# A helical minibinder at the surface of a MerR family regulator

The starting design was a 65-residue minibinder whose second and third helices lay against a MerR family transcriptional regulator from Actinomycetota. All structures and mutational effects described here were computed, not measured.

Target sequence: MSDEASSHDLHQIGAVADRVGLSQRTIRHYDEIHLVTPSGRSPGGFRLYTDRDVERLVHIKAMKPLGFSLEETGALLEIHDRIRADEALDADMLETLRTSVERAQQQCAKLATQLTEARALTKAIERELEIAERASD

Starting design: GAEALFAEIRRFVEANAADKEAQKAFEELKVLYERGLAEGDEAMLEQALKDEYRLLQEIVAENAQ

Backbone model:
Amino acid sequence: MSDEASSHDLHQIGAVADRVGLSQRTIRHYDEIHLVTPSGRSPGGFRLYTDRDVERLVHIKAMKPLGFSLEETGALLEIHDRIRADEALDADMLETLRTSVERAQQQCAKLATQLTEARALTKAIERELEIAERASD
Amino acid sequence: GAEALFAEIRRFVEANAADKEAQKAFEELKVLYERGLAEGDEAMLEQALKDEYRLLQEIVAENAQ
Repeated sequence: MSDEASSHDLHQIGAVADRVGLSQRTIRHYDEIHLVTPSGRSPGGFRLYTDRDVERLVHIKAMKPLGFSLEETGALLEIHDRIRADEALDADMLETLRTSVERAQQQCAKLATQLTEARALTKAIERELEIAERASD
Repeated sequence: GAEALFAEIRRFVEANAADKEAQKAFEELKVLYERGLAEGDEAMLEQALKDEYRLLQEIVAENAQ
């Protein structure tokens, strides 16, 4: 078995796709449009992703149900990178972030309501199954 | 090995010659494969080829719908 120290934190696209729950086609597309660029490449040029890259993909996957376009997602990732680099946000970036928080909070509330309703329906269906099974006795 | 897997991928792509997206992806893979052979990490290359095969299967299946 080879020493894995140099490759231990790097993942090939297939493993990343399985881990995140996105298709390889989608992950590749995100690289092509510069939304998430893999941090490494194999000597042959194959994409290699760090755990940090995987975390970015997980966040992007969550943004679609929250109602963000890919363009809006890219803007938020840029803001995130500036904050990580301890760089100031200009007024436009700060407004974008504030508006995005508000929109995300509203969508979270909507999803929570939908979950409550889905659970109530599930319980109703379970009761109907129980009734039907007793009638079959 | 890597060589047998690449041959299998080639046969798959040839069987789906009408899929323009799959053809383009395979042409890119040919370049990466030749570089991967020269670089000598066969385990990395073999896993990359498995991943690329899955990608090509995704492309063909989705475009057929």

Helix 2 ran from the target's helical Arg25 and Arg28 to the loop and strand spanning target Pro43 to Phe46. Helix 3 ran back past target Gln12 to Gly14 towards the same arginines. Each design was compared with its parent, the best design up to that point. Residues belong to the binder unless assigned to the target.

## The target loop and the backbone contacts

The first design combined G36D/D51M. Gly36 grazed target Gly44, while Asp51 lay against target Ile13 and hydrogen-bonded to the backbone of target Gly14. Under these mutations, the predicted interface became much weaker, with no reliable pose. Methionine probably could not replace the aspartate's hydrogen bond, although Asp36 may also have contributed.

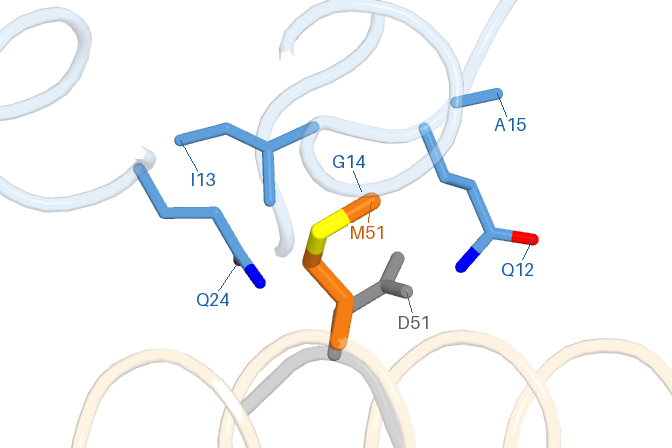
D51M overlaid on the parent's pose, with the old side chain gray, the new one orange and target residues, including Ile13 and Gly14, blue. Here and below, any dashes link polar atoms that lie close in one sampled model; some don't hold up in repeat predictions, and the text doesn't count them.

E39A shortened a helix 2 residue resting on target Pro43. Applied to the parent, it favored predicted binding and was carried forward. Alanine kept the contact, suggesting that a small nonpolar group suited the proline ring better than a carboxylate.

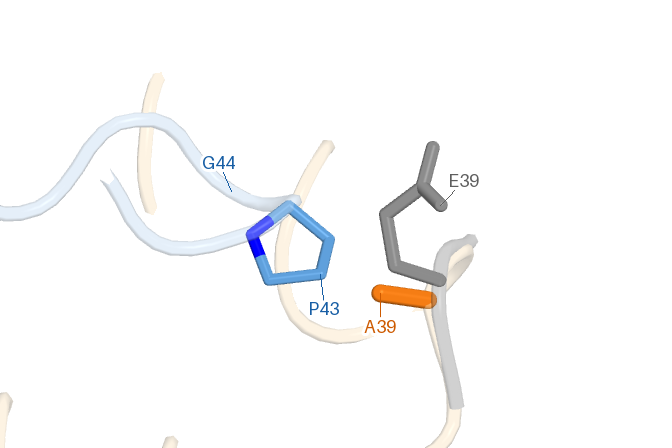
E39A beside target Pro43 and Gly44.

R35S replaced the helix 2 arginine lying against target Gly44. Computed affinity was reduced. Serine scarcely reached the glycine, and Leu29 lost contact with target Phe46, so the long side chain may have helped seat the helix.

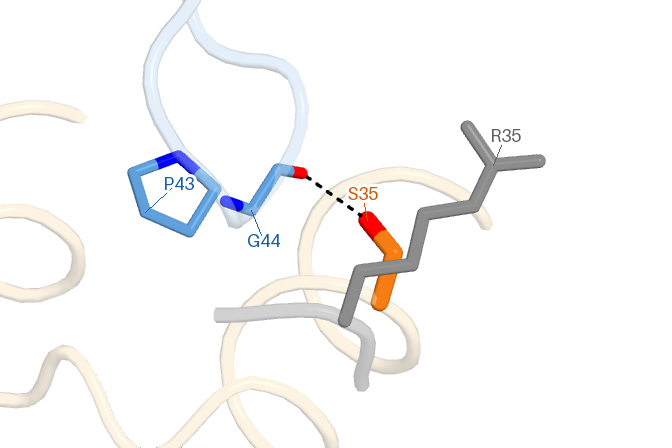
R35S beside target Pro43 and Gly44.

M44Q/E58R altered helix 3, where Met44 touched target Ser42 and Gln12, and Glu58 hydrogen-bonded to the backbone of target Gln24 and Arg25. By the model's reckoning, this was a far weaker binder, and its placement was uncertain. Repulsion between Arg58 and target Arg25 was plausible, but the mutations were not separated.

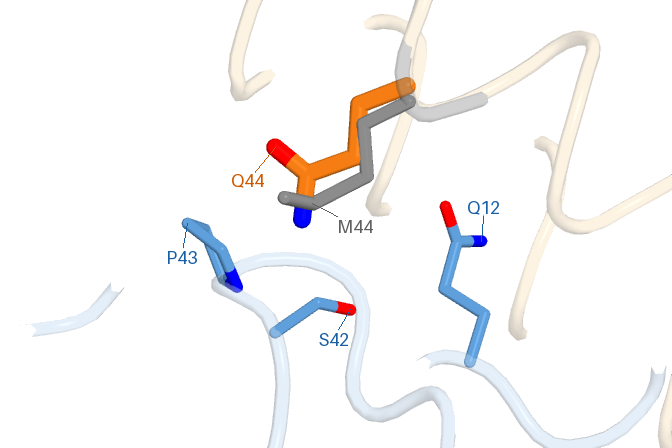
M44Q overlaid on the parent's pose near target Gln12, Ser42 and Pro43.

L32Q put an amide in place of the helix 2 leucine covering target Gly45 and Phe46. The modelled interface became much weaker, and no dependable pose emerged. No contacts were therefore available to explain the loss.

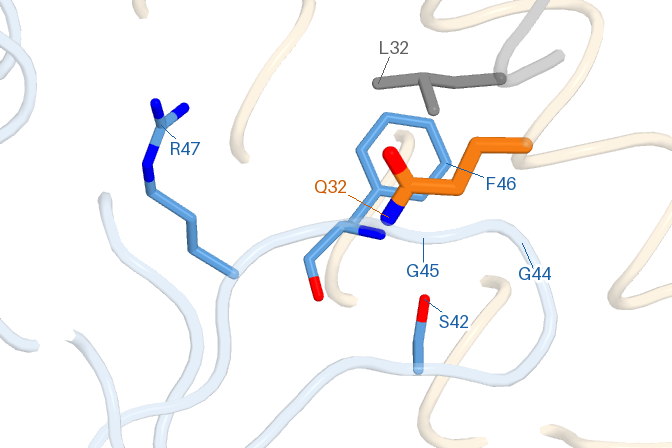
L32Q overlaid on the parent's pose near target Gly45 and Phe46.

E58H exchanged only the glutamate bonded to the backbone of target Gln24 and Arg25. It strongly disfavored predicted binding and left the complex poorly defined. Histidine's rigid ring may have fitted badly against this stretch of backbone.

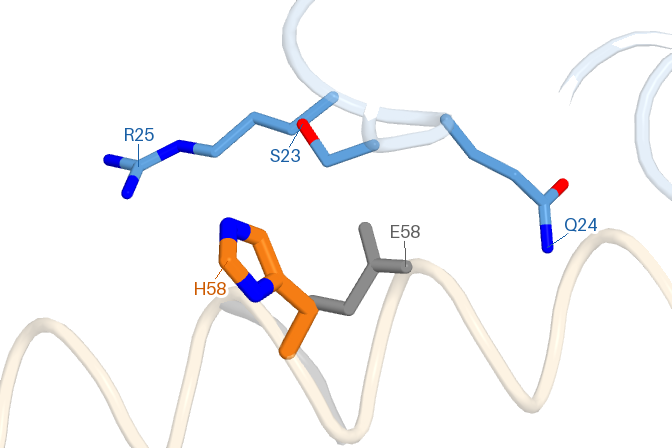
E58H overlaid on the parent's pose near target Ser23, Gln24 and Arg25.

L32S placed a small polar residue where leucine had met target Gly45 and Phe46. Expected affinity fell sharply, and the binder could not be placed with confidence. Serine was probably too short to cover the aromatic ring.

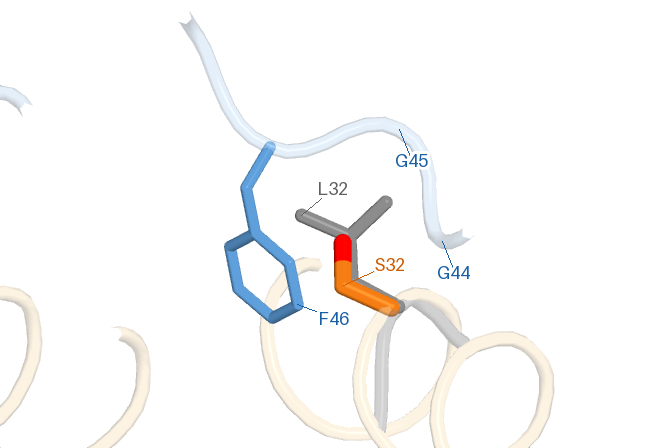
L32S overlaid on the parent's pose near target Gly44, Gly45 and Phe46.

L32I/A39N changed the same leucine together with the alanine on target Pro43. The model judged this design far weaker than the parent. Asn39 still touched the proline, but Ile32 retained only target Phe46. Leu29 also left that ring, and Glu58 lost its bond to target Gln24. Isoleucine's branching near the backbone may have disturbed the fit, though Asn39 could share responsibility.

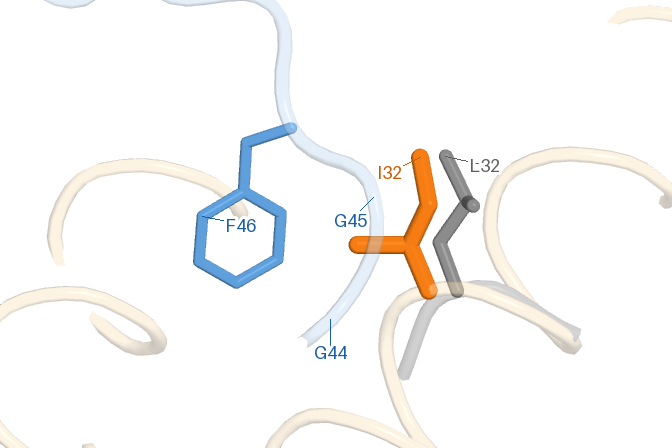
L32I beside target Gly44, Gly45 and Phe46.

## Around target Arg25

E21Y replaced a helix 2 glutamate that formed a salt bridge with target Arg25. Under this mutation, the computed interface weakened. Tyrosine found no steady partner, and both the Glu28 salt bridge to target Arg28 and the Glu58 bonds to the target backbone disappeared. The charge pair had apparently helped align its neighbors.

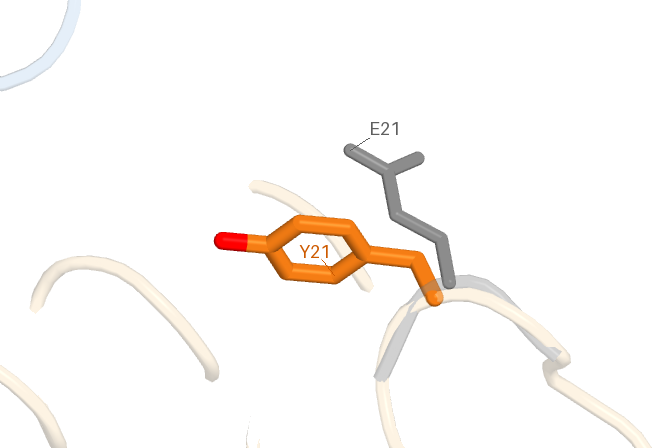
E21Y, with the parent overlaid on the new pose and no target residue near enough to be drawn.

E62K/N63A changed two helix 3 partners of target Arg25, which had supplied a salt bridge and a hydrogen bond respectively. Together the mutations strongly disfavored modelled binding, giving no trustworthy pose. Lysine probably repelled the arginine, while alanine could not reproduce the amide's bond.

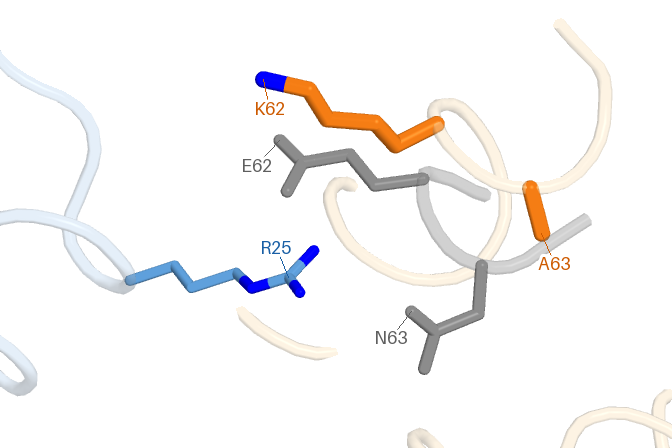
E62K/N63A beside target Arg25.

## The strand carrying target Phe46

A2I/L32Q paired a mutation in helix 1, where Ala2 had no stable target contact, with glutamine in place of the leucine on target Gly45 and Phe46. Predicted affinity improved, and both mutations were carried forward. Gln32 lay against target Gly44 and Phe46 and hydrogen-bonded to the backbone of target Gly45, although Glu58 lost its bond to target Gln24. Glutamine seemed able to combine packing with backbone recognition, yet alone it had fared very poorly on the same parent. Ile2 made no steady target contact, so the contacts did not explain the difference.

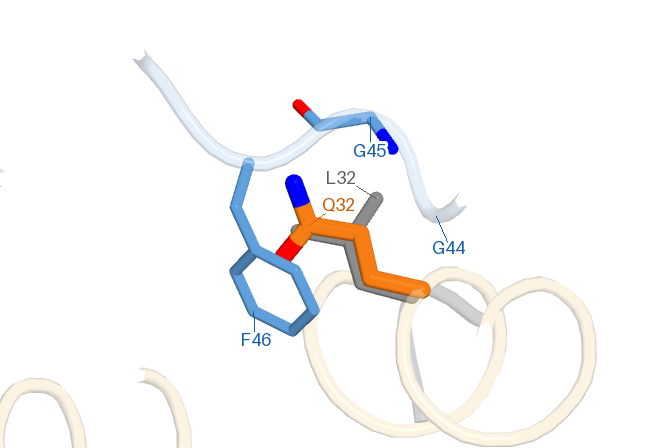
L32Q beside target Gly44, Gly45 and Phe46.

Q32Y/R35Q replaced that backbone-bonded glutamine and the arginine on target Gly44. By the model's estimate, the design bound far more weakly. Tyr32 touched target Gly45 and Phe46 but hydrogen-bonded to target Arg41 instead. Gln35 stayed on target Gly44, while Leu29 lost target Phe46. A bulky ring, a shorter neighbor or both may have shifted helix 2.

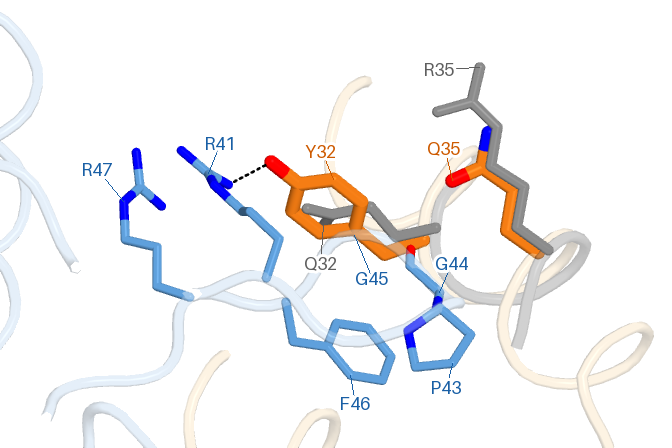
Q32Y/R35Q near target Arg41, Gly44, Gly45 and Phe46.

## The middle of the two-helix face

D51L substituted leucine for the aspartate bonded to the backbone of target Gly14. The predicted interface became much weaker, with no well-defined pose. Leucine is similar in shape but its side chain cannot accept a hydrogen bond, which suggested, as the Met51 design had, a need for polarity here.

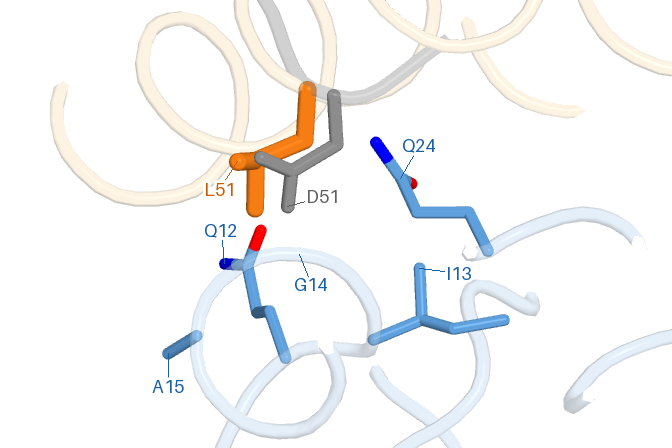
D51L near target Ile13, Gly14 and Gln24.

R35S was made again in the current parent, whose Arg35 still rested on target Gly44. Here it strongly disfavored computed binding, and no reliable placement remained. Losses in two backgrounds supported the inference that serine lacked the necessary reach.

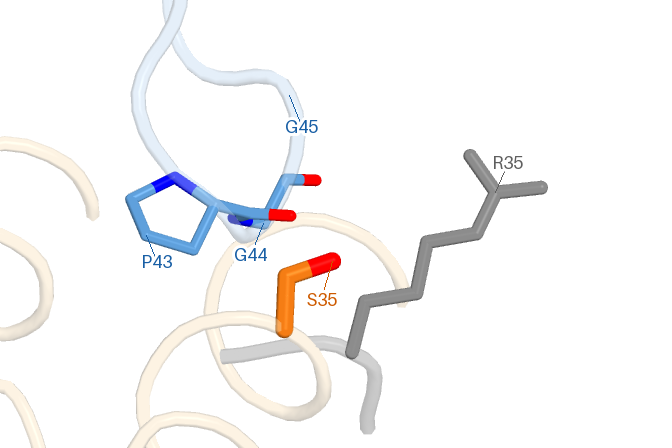
R35S overlaid on the parent's pose near target Pro43, Gly44 and Gly45.

L55R introduced a charge at the helix 3 leucine nestled among target Gln24, Arg25 and Arg28. Expected affinity was greatly reduced. Arg55 lay against target Arg28, and although Glu52 gained contact with target Phe46, Glu21, Glu28 and Asn63 lost their bonds to the target arginines. Repulsion between like charges was the likely cause.

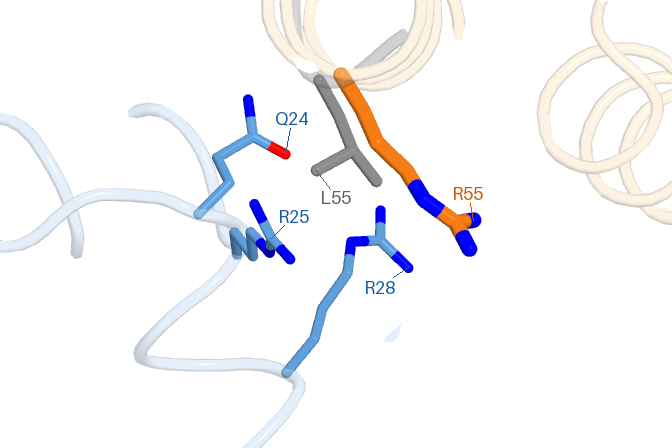
L55R beside target Gln24, Arg25 and Arg28.

## Either side of target Phe46

A18G/A48S changed a loop alanine without a steady partner and a helix 3 alanine on target Phe46. The model rated this about as good a binder as the parent, which was retained. Ser48 kept the ring contact and hydrogen-bonded to target Gln12, and Glu52 also reached the ring. The new bond may only have repaid the cost of desolvating a hydroxyl, though any effect of Gly18 was unresolved.

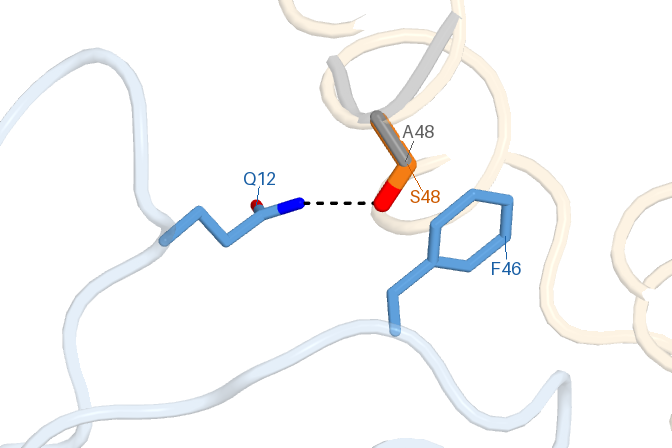
A48S beside target Gln12 and Phe46.

G36H added a side chain where helix 2 only brushed target Gly44. The computed interface became neither clearly stronger nor weaker, and the mutation was not kept. Histidine touched target Pro43, Gly44 and Phe46, so there appeared to be room for a ring but little benefit in filling it.

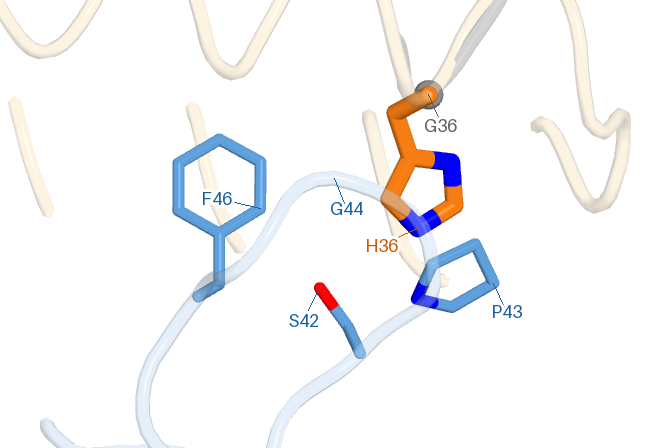
G36H near target Pro43, Gly44 and Phe46.

## Along the target helix from Gln24 to Arg28

A25I/R54A enlarged a helix 2 alanine that scarcely reached target Arg28 and removed a helix 3 salt bridge to target Asp18. Applied to the parent, the pair favored predicted binding and was carried forward. Ile25 settled against target Arg28, while Ala54 merely grazed target Gln24. Packing along the arginine's aliphatic stem may have outweighed the lost bridge, but neither mutation was tested alone.

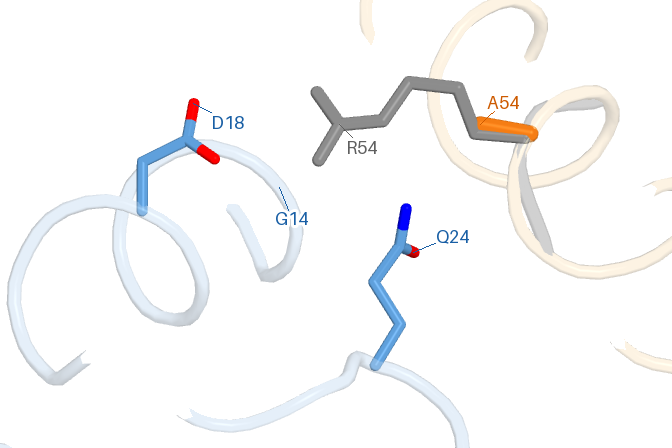
R54A near target Gly14, Asp18 and Gln24.

E58L replaced a glutamate that, in this parent, only skimmed target Ser23, Gln24 and Arg25. Modelled affinity was essentially unchanged, and the parent was kept. Leucine made similarly faint contact with target Ser23 and Arg25. The earlier losses with arginine and histidine may have reflected those particular side chains, or backbone bonds that had since faded.

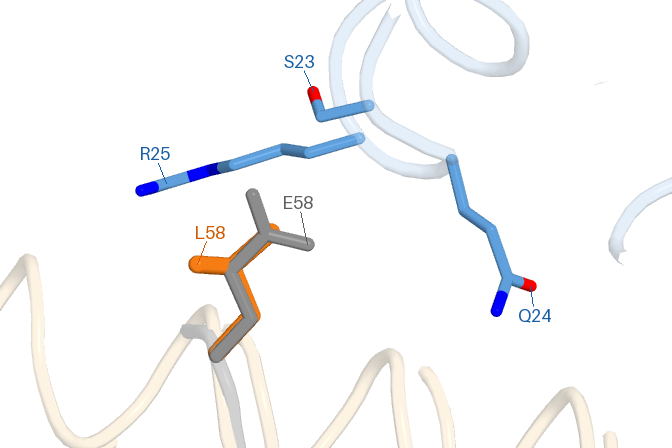
E58L beside target Ser23, Gln24 and Arg25.

## The interface as a whole

The best design carried A2I/A25I/L32Q/E39A/R54A and was predicted to bind far better than the start.

Final sequence: GIEALFAEIRRFVEANAADKEAQKIFEELKVQYERGLAAGDEAMLEQALKDEYALLQEIVAENAQ

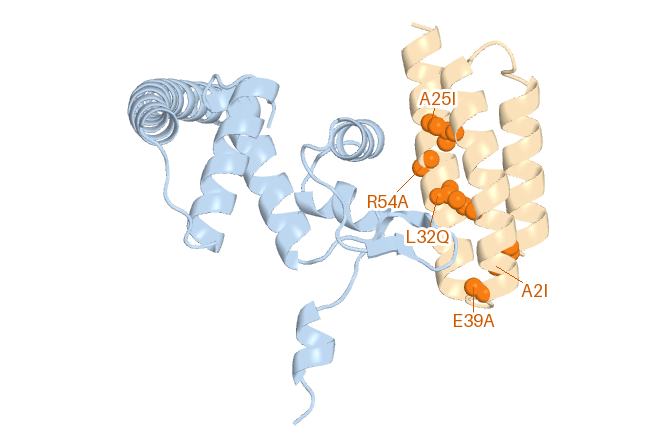
The final complex, with the target pale blue, the binder pale orange and side chains that differ from the start as orange spheres.

Around target Arg25 and Arg28, the predictions favored nonpolar packing from Leu55 and probably Ile25, bordered by acidic or polar partners at Glu21, Glu28, Glu62 and Asn63. They favored Asp51 as a hydrogen-bond acceptor for the backbone of target Gly14. Along target Pro43 to Phe46, they preferred a small Ala39, a long Arg35, and either leucine at position 32 or, only alongside Ile2, glutamine. Positions 36, 48 and 58 tolerated some change in later parents. The predictions argued against positive charge near the target arginines, nonpolar residues at 51, and serine at 32 or 35, with weaker evidence against isoleucine or tyrosine at 32.